# Changing a nanobody against a bacterial deaminase

The target is a bacterial deaminase: MTLTQILTDRAPRPMGPYSQAVRLGDMIFVSGQLPLDERGNLIGSGDIRIQTKAVLENLGTILKEAGSSLEKVAKTTVFLANLDDFVAMNEVYAHMFSSPYPARSTVEVSRFPGHILIEIDCIALA

The starting nanobody, numbered sequentially along its chain: QVQLVESGGGSVQAGGSLRLSCAASGVTISTYEMGWFRQAPGKQREFVAAINAADGTTYYADSVKGRFTITRDNAKNTMYLQMDSLKPEDTAVYYCNAVRIDSDGRFLDYWGQGTQVTVSS

Predicted structure:
């Protein structure tokens, strides 16, 4: 099996030594997404609901480039700046997925740059 | 060298008003996502307000919406927070913040040293 790079200009481009996503066999691994538009501008500074939507839309855009979708996501990892945002994040998250929901981990991180509240990565079926 | 210097803090009675300033040097604030955060003793820092670099859209925490107004004066390279109808729960150290992604993809994340706001009941 070989890794195939997935890259679209409709989501934030990689800003370092990593791929936006890679495909390995039947699985797609998507790098952690920040609440940025395709030009790298912050979306919804300080607003967990706007940022959660922006992050999940970025995941969806990258998956679509790979021939997949949010409906095929098997696993997410949610990184929060503050666990007090869990309920508000979860309200938005619940509207972006449908049953069966992906497996999920949610953790609080020590720090994001000031206005960023959330990052999400995922693994999906191709 | 980047510096963000807050001023305008102080003590005020509940229902009163204060205006905070954040004077910037070493950066042009119109190219940064600018914001205000606050931290009360024993609590985590929390978001208060921000103004978007690209289009000037403003964002507010639910707890201050309708009472606080963020503005910027690009000519003076200064950001402001007008705080009206102050409540004792607004008591905190207020910090200004500037965030941008540089051309190398790194987050530039600058903070001031803070200004104390105390609201007496």
């Amino acid at each position: 099996m070989t890794l195939t790079q997935i890259l679209t200009d409709r989501a934030p481009r990689p800003m370092g030594p990593y791929s936006q996503a890679v495909r390995l066999g039947d699985m797609i691994f998507v790098s952690g997404q920040l609440p940025l538009d395709e030009r790298g501008n912050l979306i919804g500074s300080g607003d967990i609901r706007i940022q959660t939507k922006a992050v999940l839309e970025n995941l969806g855009t990258i998956l679509k480039e790979a021939g997949s979708s949010l409906e095929k996501v098997a696993k997410t990892t949610v990184f929060l700046a503050n666990l007090d945002d869990f309920v508000a994040m979860n309200e938005v998250y619940a509207h972006m997925f449908s049953s069966p929901y992906p497996a999920r981990s949610t953790v609080e991180v020590s720090r994001f740059p000031g206005h960023i509240l959330i990052e999400i990565d995922c693994i999906a079926l191709a | 060298q980047v510096q963000l210097v807050e001023s305008g803090g102080g003590s005020v009675q509940a229902g009163g008003s204060l205006r905070l300033s954040c004077a910037a040097s070493g950066v042009t604030i119109s190219t940064y996502e600018m914001g205000w955060f606050r931290q009360a003793p024993g609590k985590q820092r929390e978001f208060v307000a921000a103004i978007n670099a690209a289009d000037g859209t403003t964002y507010y925490a639910d707890s201050v919406k309708g009472r606080f107004t963020i503005t910027r004066d690009n000519a003076k390279n200064t950001m402001y927070l007008q705080m009206d109808s102050l409540k004792p729960e607004d008591t905190a150290v207020y910090y200004c913040n500037a965030v941008r992604i540089d051309s190398d993809g790194r987050f530039l994340d600058y903070w001031g040293q803070g200004t104390q706001v105390t609201v007496s009941s």

Every structure and effect on binding here is a prediction, presumably a sensible one, and none is a measurement.

## Step 1: E to T at position 33, D to E at position 109

Together, these changes raise predicted affinity. In the binder's CDR1, E33 touches target L42, S45 and H115 and hydrogen-bonds to S45, while the shorter threonine keeps only L42. In CDR3, E109 does what D109 did, resting on target P113 and hydrogen-bonding to the G114 backbone. The contacts don't explain the gain, and this step alone cannot credit either change. Both enter the parent sequence, the best design so far, on which the next change is made.

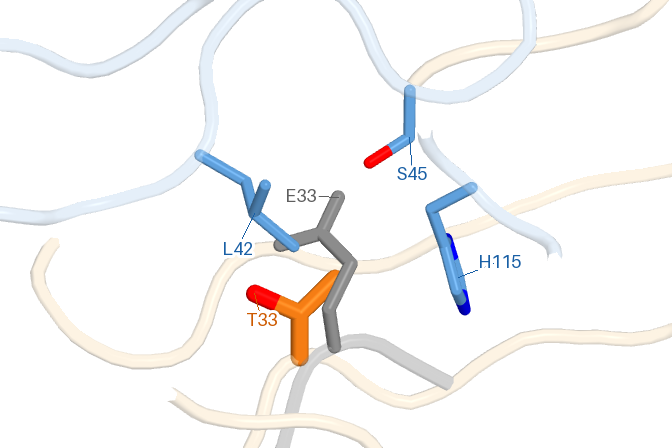
E to T at position 33, with the old side chain gray, the new one orange, and target L42, S45 and H115 blue. The close-ups each come from a single predicted structure, whose polar contacts are dashed; only those that persist from model to model count as bonds in the text.

## Step 2: E to A at position 109

Predicted binding is far weaker, and the nanobody can no longer be placed reliably. Alanine's methyl side chain cannot hydrogen-bond to the target's G114 backbone and offers P113 little surface, so the change probably removes an anchor. The parent sequence keeps E109.

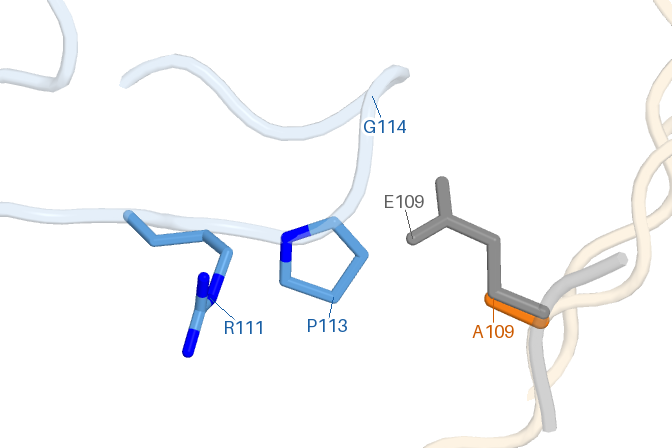
E to A at position 109, beside target R111, P113 and G114.

## Step 3: D to F at position 102

Computed binding goes up. The aspartate in CDR3 only grazes target M15, whereas phenylalanine packs against it, a natural pairing of aromatic ring and nonpolar methionine. The binder's I101 also trades M15 for target L42, P113 and I116, while binder T33 loses L42 and binder F107 loses L34. The benefit may come from both the ring and its resettled neighbor. F102 joins the parent sequence.

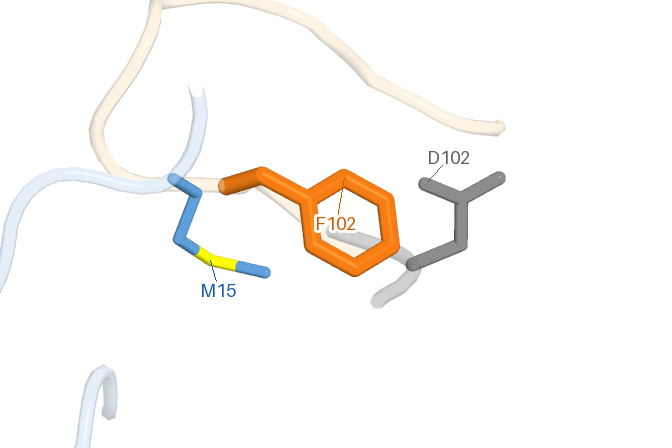
D to F at position 102 near target M15, with the old binder overlaid on the new pose.

## Step 4: V to F at position 99

This change lowers predicted affinity. V99 in CDR3 touches only target H115, and phenylalanine adds L42, P113 and I116. But the binder's I101 loses exactly those partners, so the ring seems to displace a side chain that already fits well. A new contact between binder T33 and target H115 does not make up for it, and V99 stays.

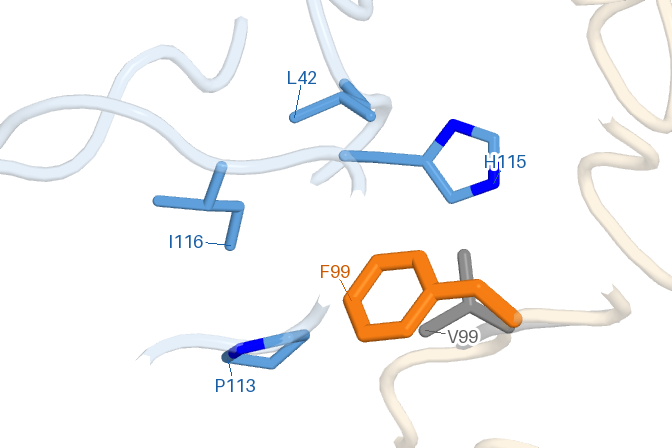
V to F at position 99, among target L42, P113, H115 and I116.

## Step 5: G to P at position 35

Computed binding drops sharply, leaving no trustworthy pose. The binder's G35 hardly meets target H115, so there is little direct contact to lose. Proline restricts the backbone and lacks an amide hydrogen, which may distort the strand at the end of CDR1. Glycine is retained.

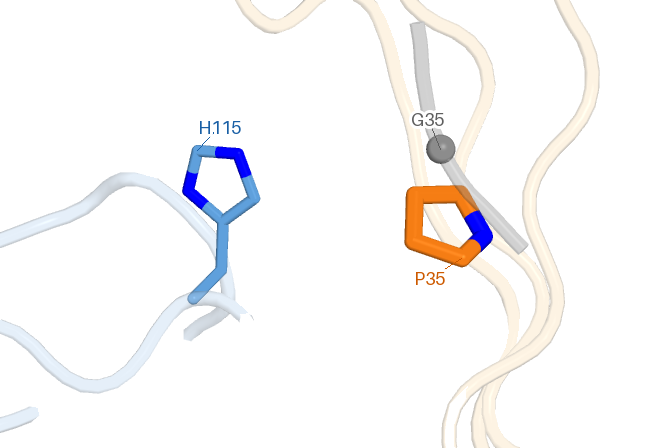
G to P at position 35, near target H115.

## Step 6: E to D at position 109

Restoring aspartate weakens predicted binding. It keeps the hydrogen bond to the target's G114 backbone and even forms a salt bridge with R111, but it no longer packs against P113, and binder I101 loses target L42. Glutamate's extra methylene may be worth more here than the charge pair. That suggests E109 helped in step 1, and it remains.

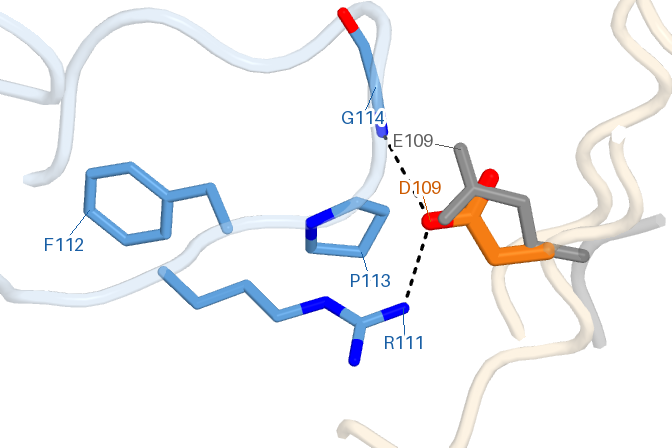
E to D at position 109, alongside target R111, F112, P113 and G114.

## Step 7: D to Q at position 104

Predicted affinity is higher. D104 in CDR3 lies against target M15 and Y18, with its backbone hydrogen-bonded to Y18. Glutamine instead hydrogen-bonds to the target's G32 backbone and rests on L34. Longer, neutral and able to donate hydrogen bonds, it plausibly suits a spot that aspartate cannot use.

Meanwhile, binder S103 swaps its hydrogen bonds to target Y18 and the R13 backbone for packing against Y18, and binder T33 regains target L42. Q104 is carried forward.

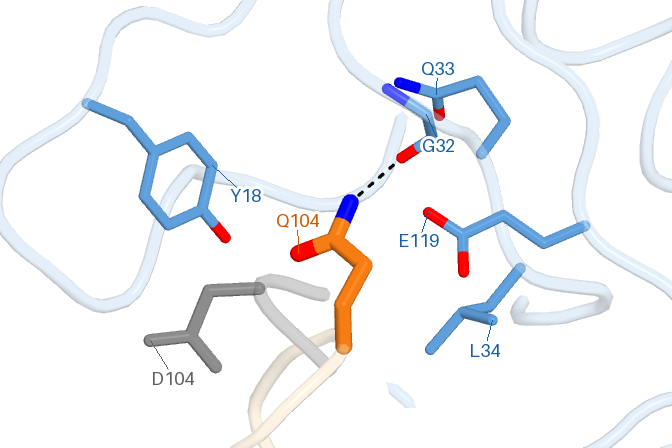
D to Q at position 104 with target Y18, G32, Q33, L34 and E119, the old binder overlaid on the new pose.

## Step 8: V to F at position 99, with Q104 present

Computed binding goes down on this parent sequence too. The ring again extends from target H115 to L42, P113 and I116. Binder W111 picks up target G114, but binder I101 loses L42 and P113, and binder T33 loses L42. Crowding remains the likely explanation, and valine keeps its place.

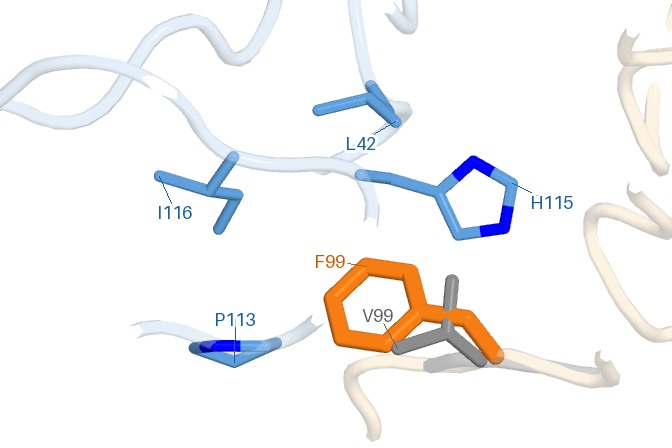
V to F at position 99, with target L42, P113, H115 and I116.

## Step 9: F to N at position 102

Asparagine gives weaker predicted binding. Small and polar, it scarcely reaches target M15, where the ring sat. Binder I101 also lets go of target L42, P113 and I116, although binder F107 gains L34 and I116. This largely undoes the rearrangement of step 3, suggesting that F102 helps position the loop. The change is dropped.

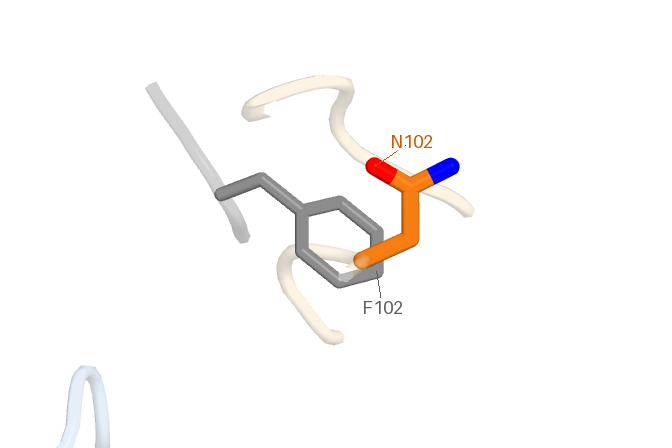
F to N at position 102, with the old binder overlaid on the new pose and no target residue near enough to show.

## Step 10: N to F at position 52

Predicted affinity is much lower, and no dependable complex emerges. N52 in CDR2 hydrogen-bonds to the backbone of target L42. A phenylalanine side chain cannot make that bond and may also be too bulky for the space. N52 stays.

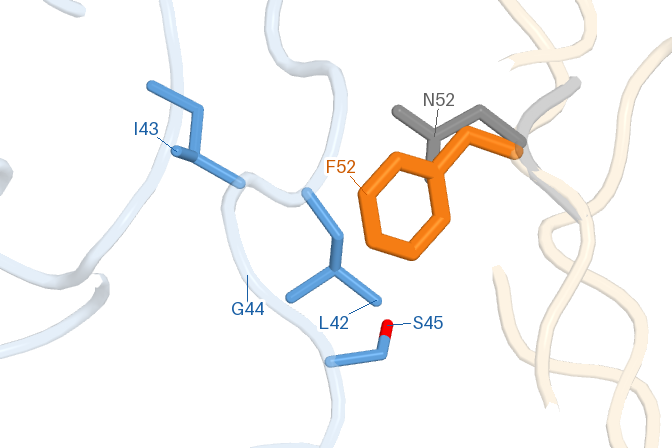
N to F at position 52 near target L42, I43, G44 and S45, with the variant overlaid on the earlier design's pose.

## Step 11: F to D at position 102

Going back to aspartate brings computed binding down. As with asparagine, contact with target M15 fades, binder I101 loses target L42, P113 and I116, and binder F107 gains L34 and I116. Since neutral and charged replacements behave alike, the missing ring is a likelier cause than the charge. The parent sequence keeps F102.

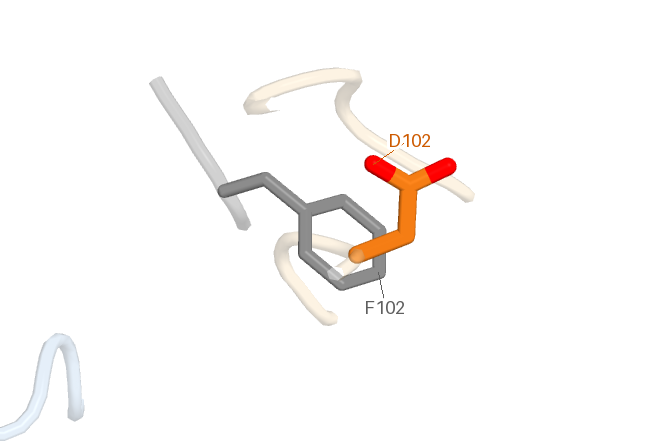
F to D at position 102, with the old binder overlaid on the new pose and no target residue within drawing range.

## Step 12: I to K at position 101, F to N at position 102

The pair weakens predicted binding. The binder's I101 nestles among target L36, L42, P113 and I116, while lysine merely brushes Y18, L36 and G40. N102 loses the ring's hold on M15 and finds no stable partner. Binder S103 leaves target Y18, and binder F107 again gains L34 and I116.

A charge seems ill suited to this nonpolar patch, but N102 is unfavorable by itself, so lysine's share is uncertain. Neither change is kept.

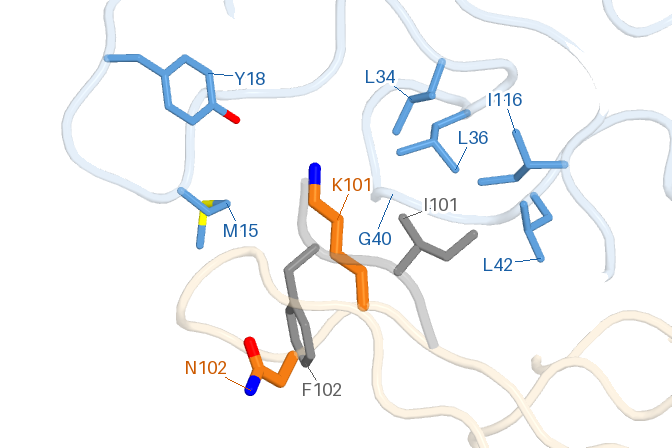
I to K at position 101 and F to N at position 102, with target M15, Y18, L34, L36, G40, L42 and I116.

## Step 13: E to R at position 109

Computed binding falls steeply. Arginine gives up glutamate's contacts with target P113 and G114, hydrogen-bonding to the F112 backbone instead, and binder T33 loses target L42. It also brings a positive charge close to target R111, so repulsion probably compounds the lost anchor. E109 is retained.

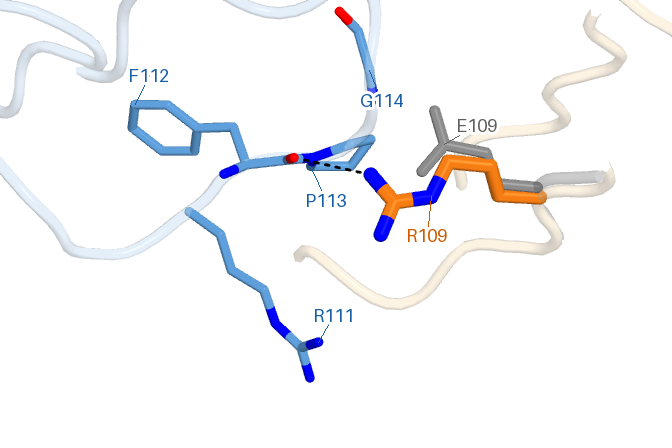
E to R at position 109, next to target R111, F112, P113 and G114.

## Step 14: A to K at position 50, S to Y at position 103

Predicted binding is much weaker, with no reliable placement to inspect. In the parent sequence, A50 sits just at the edge of target S45 and H115, and S103 leans on target Y18. Both replacements are far larger, so either could crowd the interface, and their effects cannot be separated. Both are discarded.

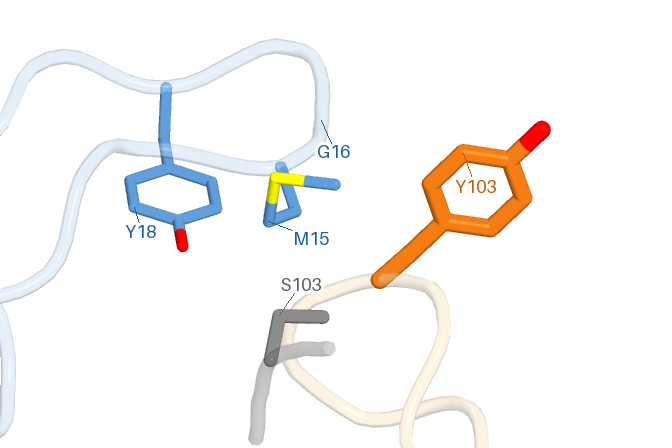
S to Y at position 103, near target M15, G16 and Y18.

## Step 15: Q to S at position 104, F to L at position 107

These changes leave predicted affinity far lower. Serine loses glutamine's hold on the target's G32 backbone and L34, and only skims M15 and G16. Leucine still meets target P113, as F107 did. Elsewhere, binder I101 loses target P113 and I116, and binder F102 loses M15, suggesting a wider shift of CDR3. Either change could be responsible, and the parent sequence takes neither.

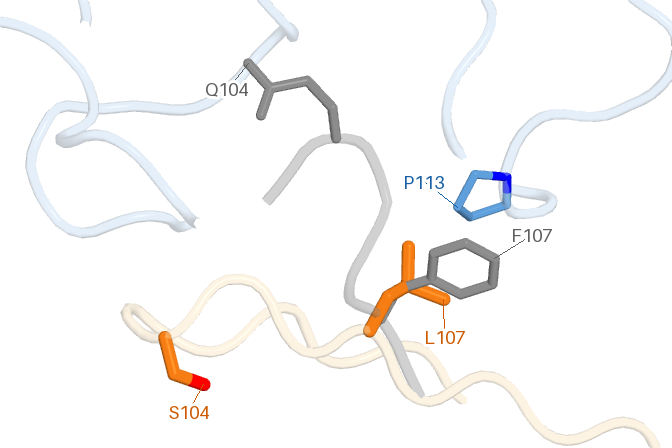
Q to S at position 104 and F to L at position 107 with target P113, the old binder overlaid on the new pose.

## Step 16: N to L at position 52

Computed binding goes down by a wide margin. Leucine touches target L42 but cannot hydrogen-bond to its backbone, and binder I101 loses L42 while binder T33 gains target H115. Leucine is close to asparagine in size, so this result and step 10 point more to the lost hydrogen bond than to bulk. Asparagine remains.

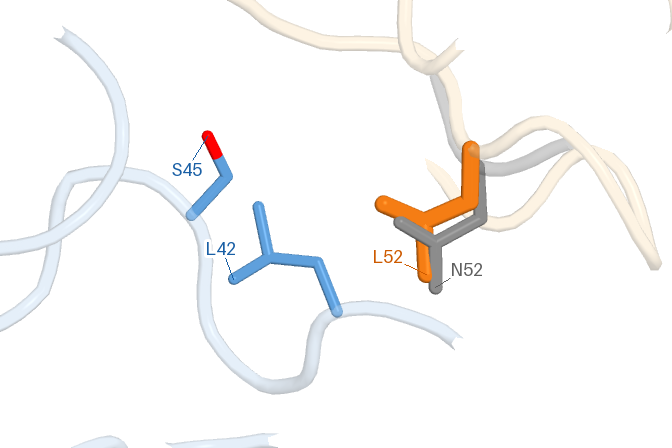
N to L at position 52, beside target L42 and S45.

## Step 17: I to T at position 101

Predicted binding is weaker with threonine. It keeps target L36 but loses L42, P113 and I116. Although branched like isoleucine, it is shorter and more polar, and presumably covers this hydrophobic patch poorly. I101 stays.

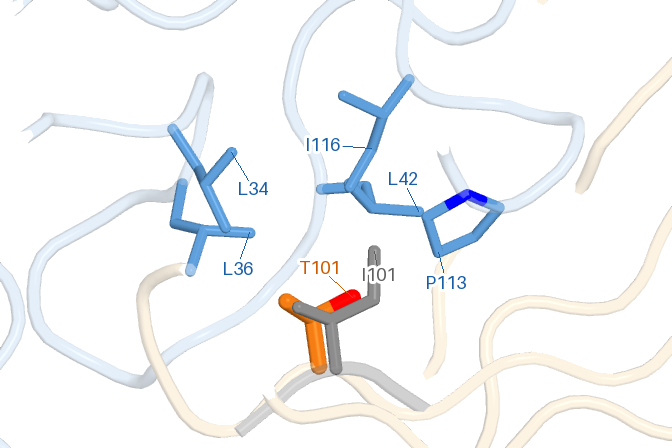
I to T at position 101, among target L34, L36, L42, P113 and I116.

## The resulting design

The best design is the parent sequence from step 7: QVQLVESGGGSVQAGGSLRLSCAASGVTISTYTMGWFRQAPGKQREFVAAINAADGTTYYADSVKGRFTITRDNAKNTMYLQMDSLKPEDTAVYYCNAVRIFSQGRFLEYWGQGTQVTVSS

It carries E to T at position 33, D to F at position 102, D to Q at position 104 and D to E at position 109. Its predicted binding is far stronger than the starting nanobody's, and its interface is modelled with confidence.

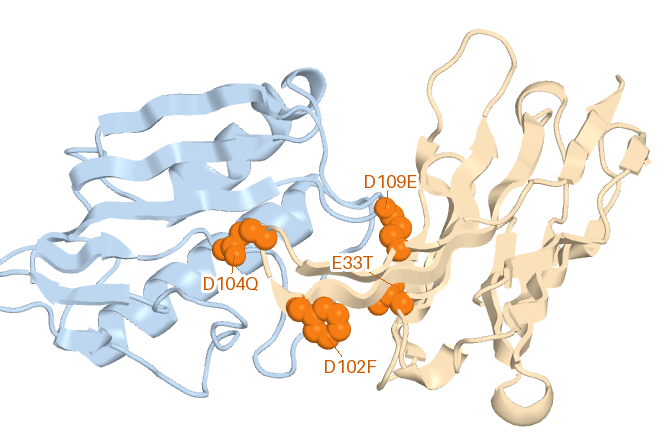
The final complex, with the target pale blue, the binder pale orange and the side chains that differ from the start as orange spheres.

## What this target wants

The predictions favor a CDR3 that covers nonpolar surface without crowding itself. That means isoleucine at binder position 101 against target L36, L42, P113 and I116, a hydrophobic ring at 102 against M15, and a compact valine at 99 against H115.

They also favor polar side chains that reach the target's backbone: binder N52 to L42, Q104 to G32, and E109 to G114. At 109, near target R111, glutamate does better than aspartate and much better than alanine or arginine.

The binder's F37, F47, Y59 and N97 also line the interface but are never varied, while T33, A50, S103 and F107 change only in pairs, so their individual needs remain open.

The changes to avoid, on these predictions, are nonpolar replacements at binder position 52, proline at 35, a ring at 99, small polar residues at 101 or 102, and a very short or positive side chain at 109. Judge a new contact by what happens around it, since a side chain that touches more of the target can still lower predicted affinity when its neighbor loses its place.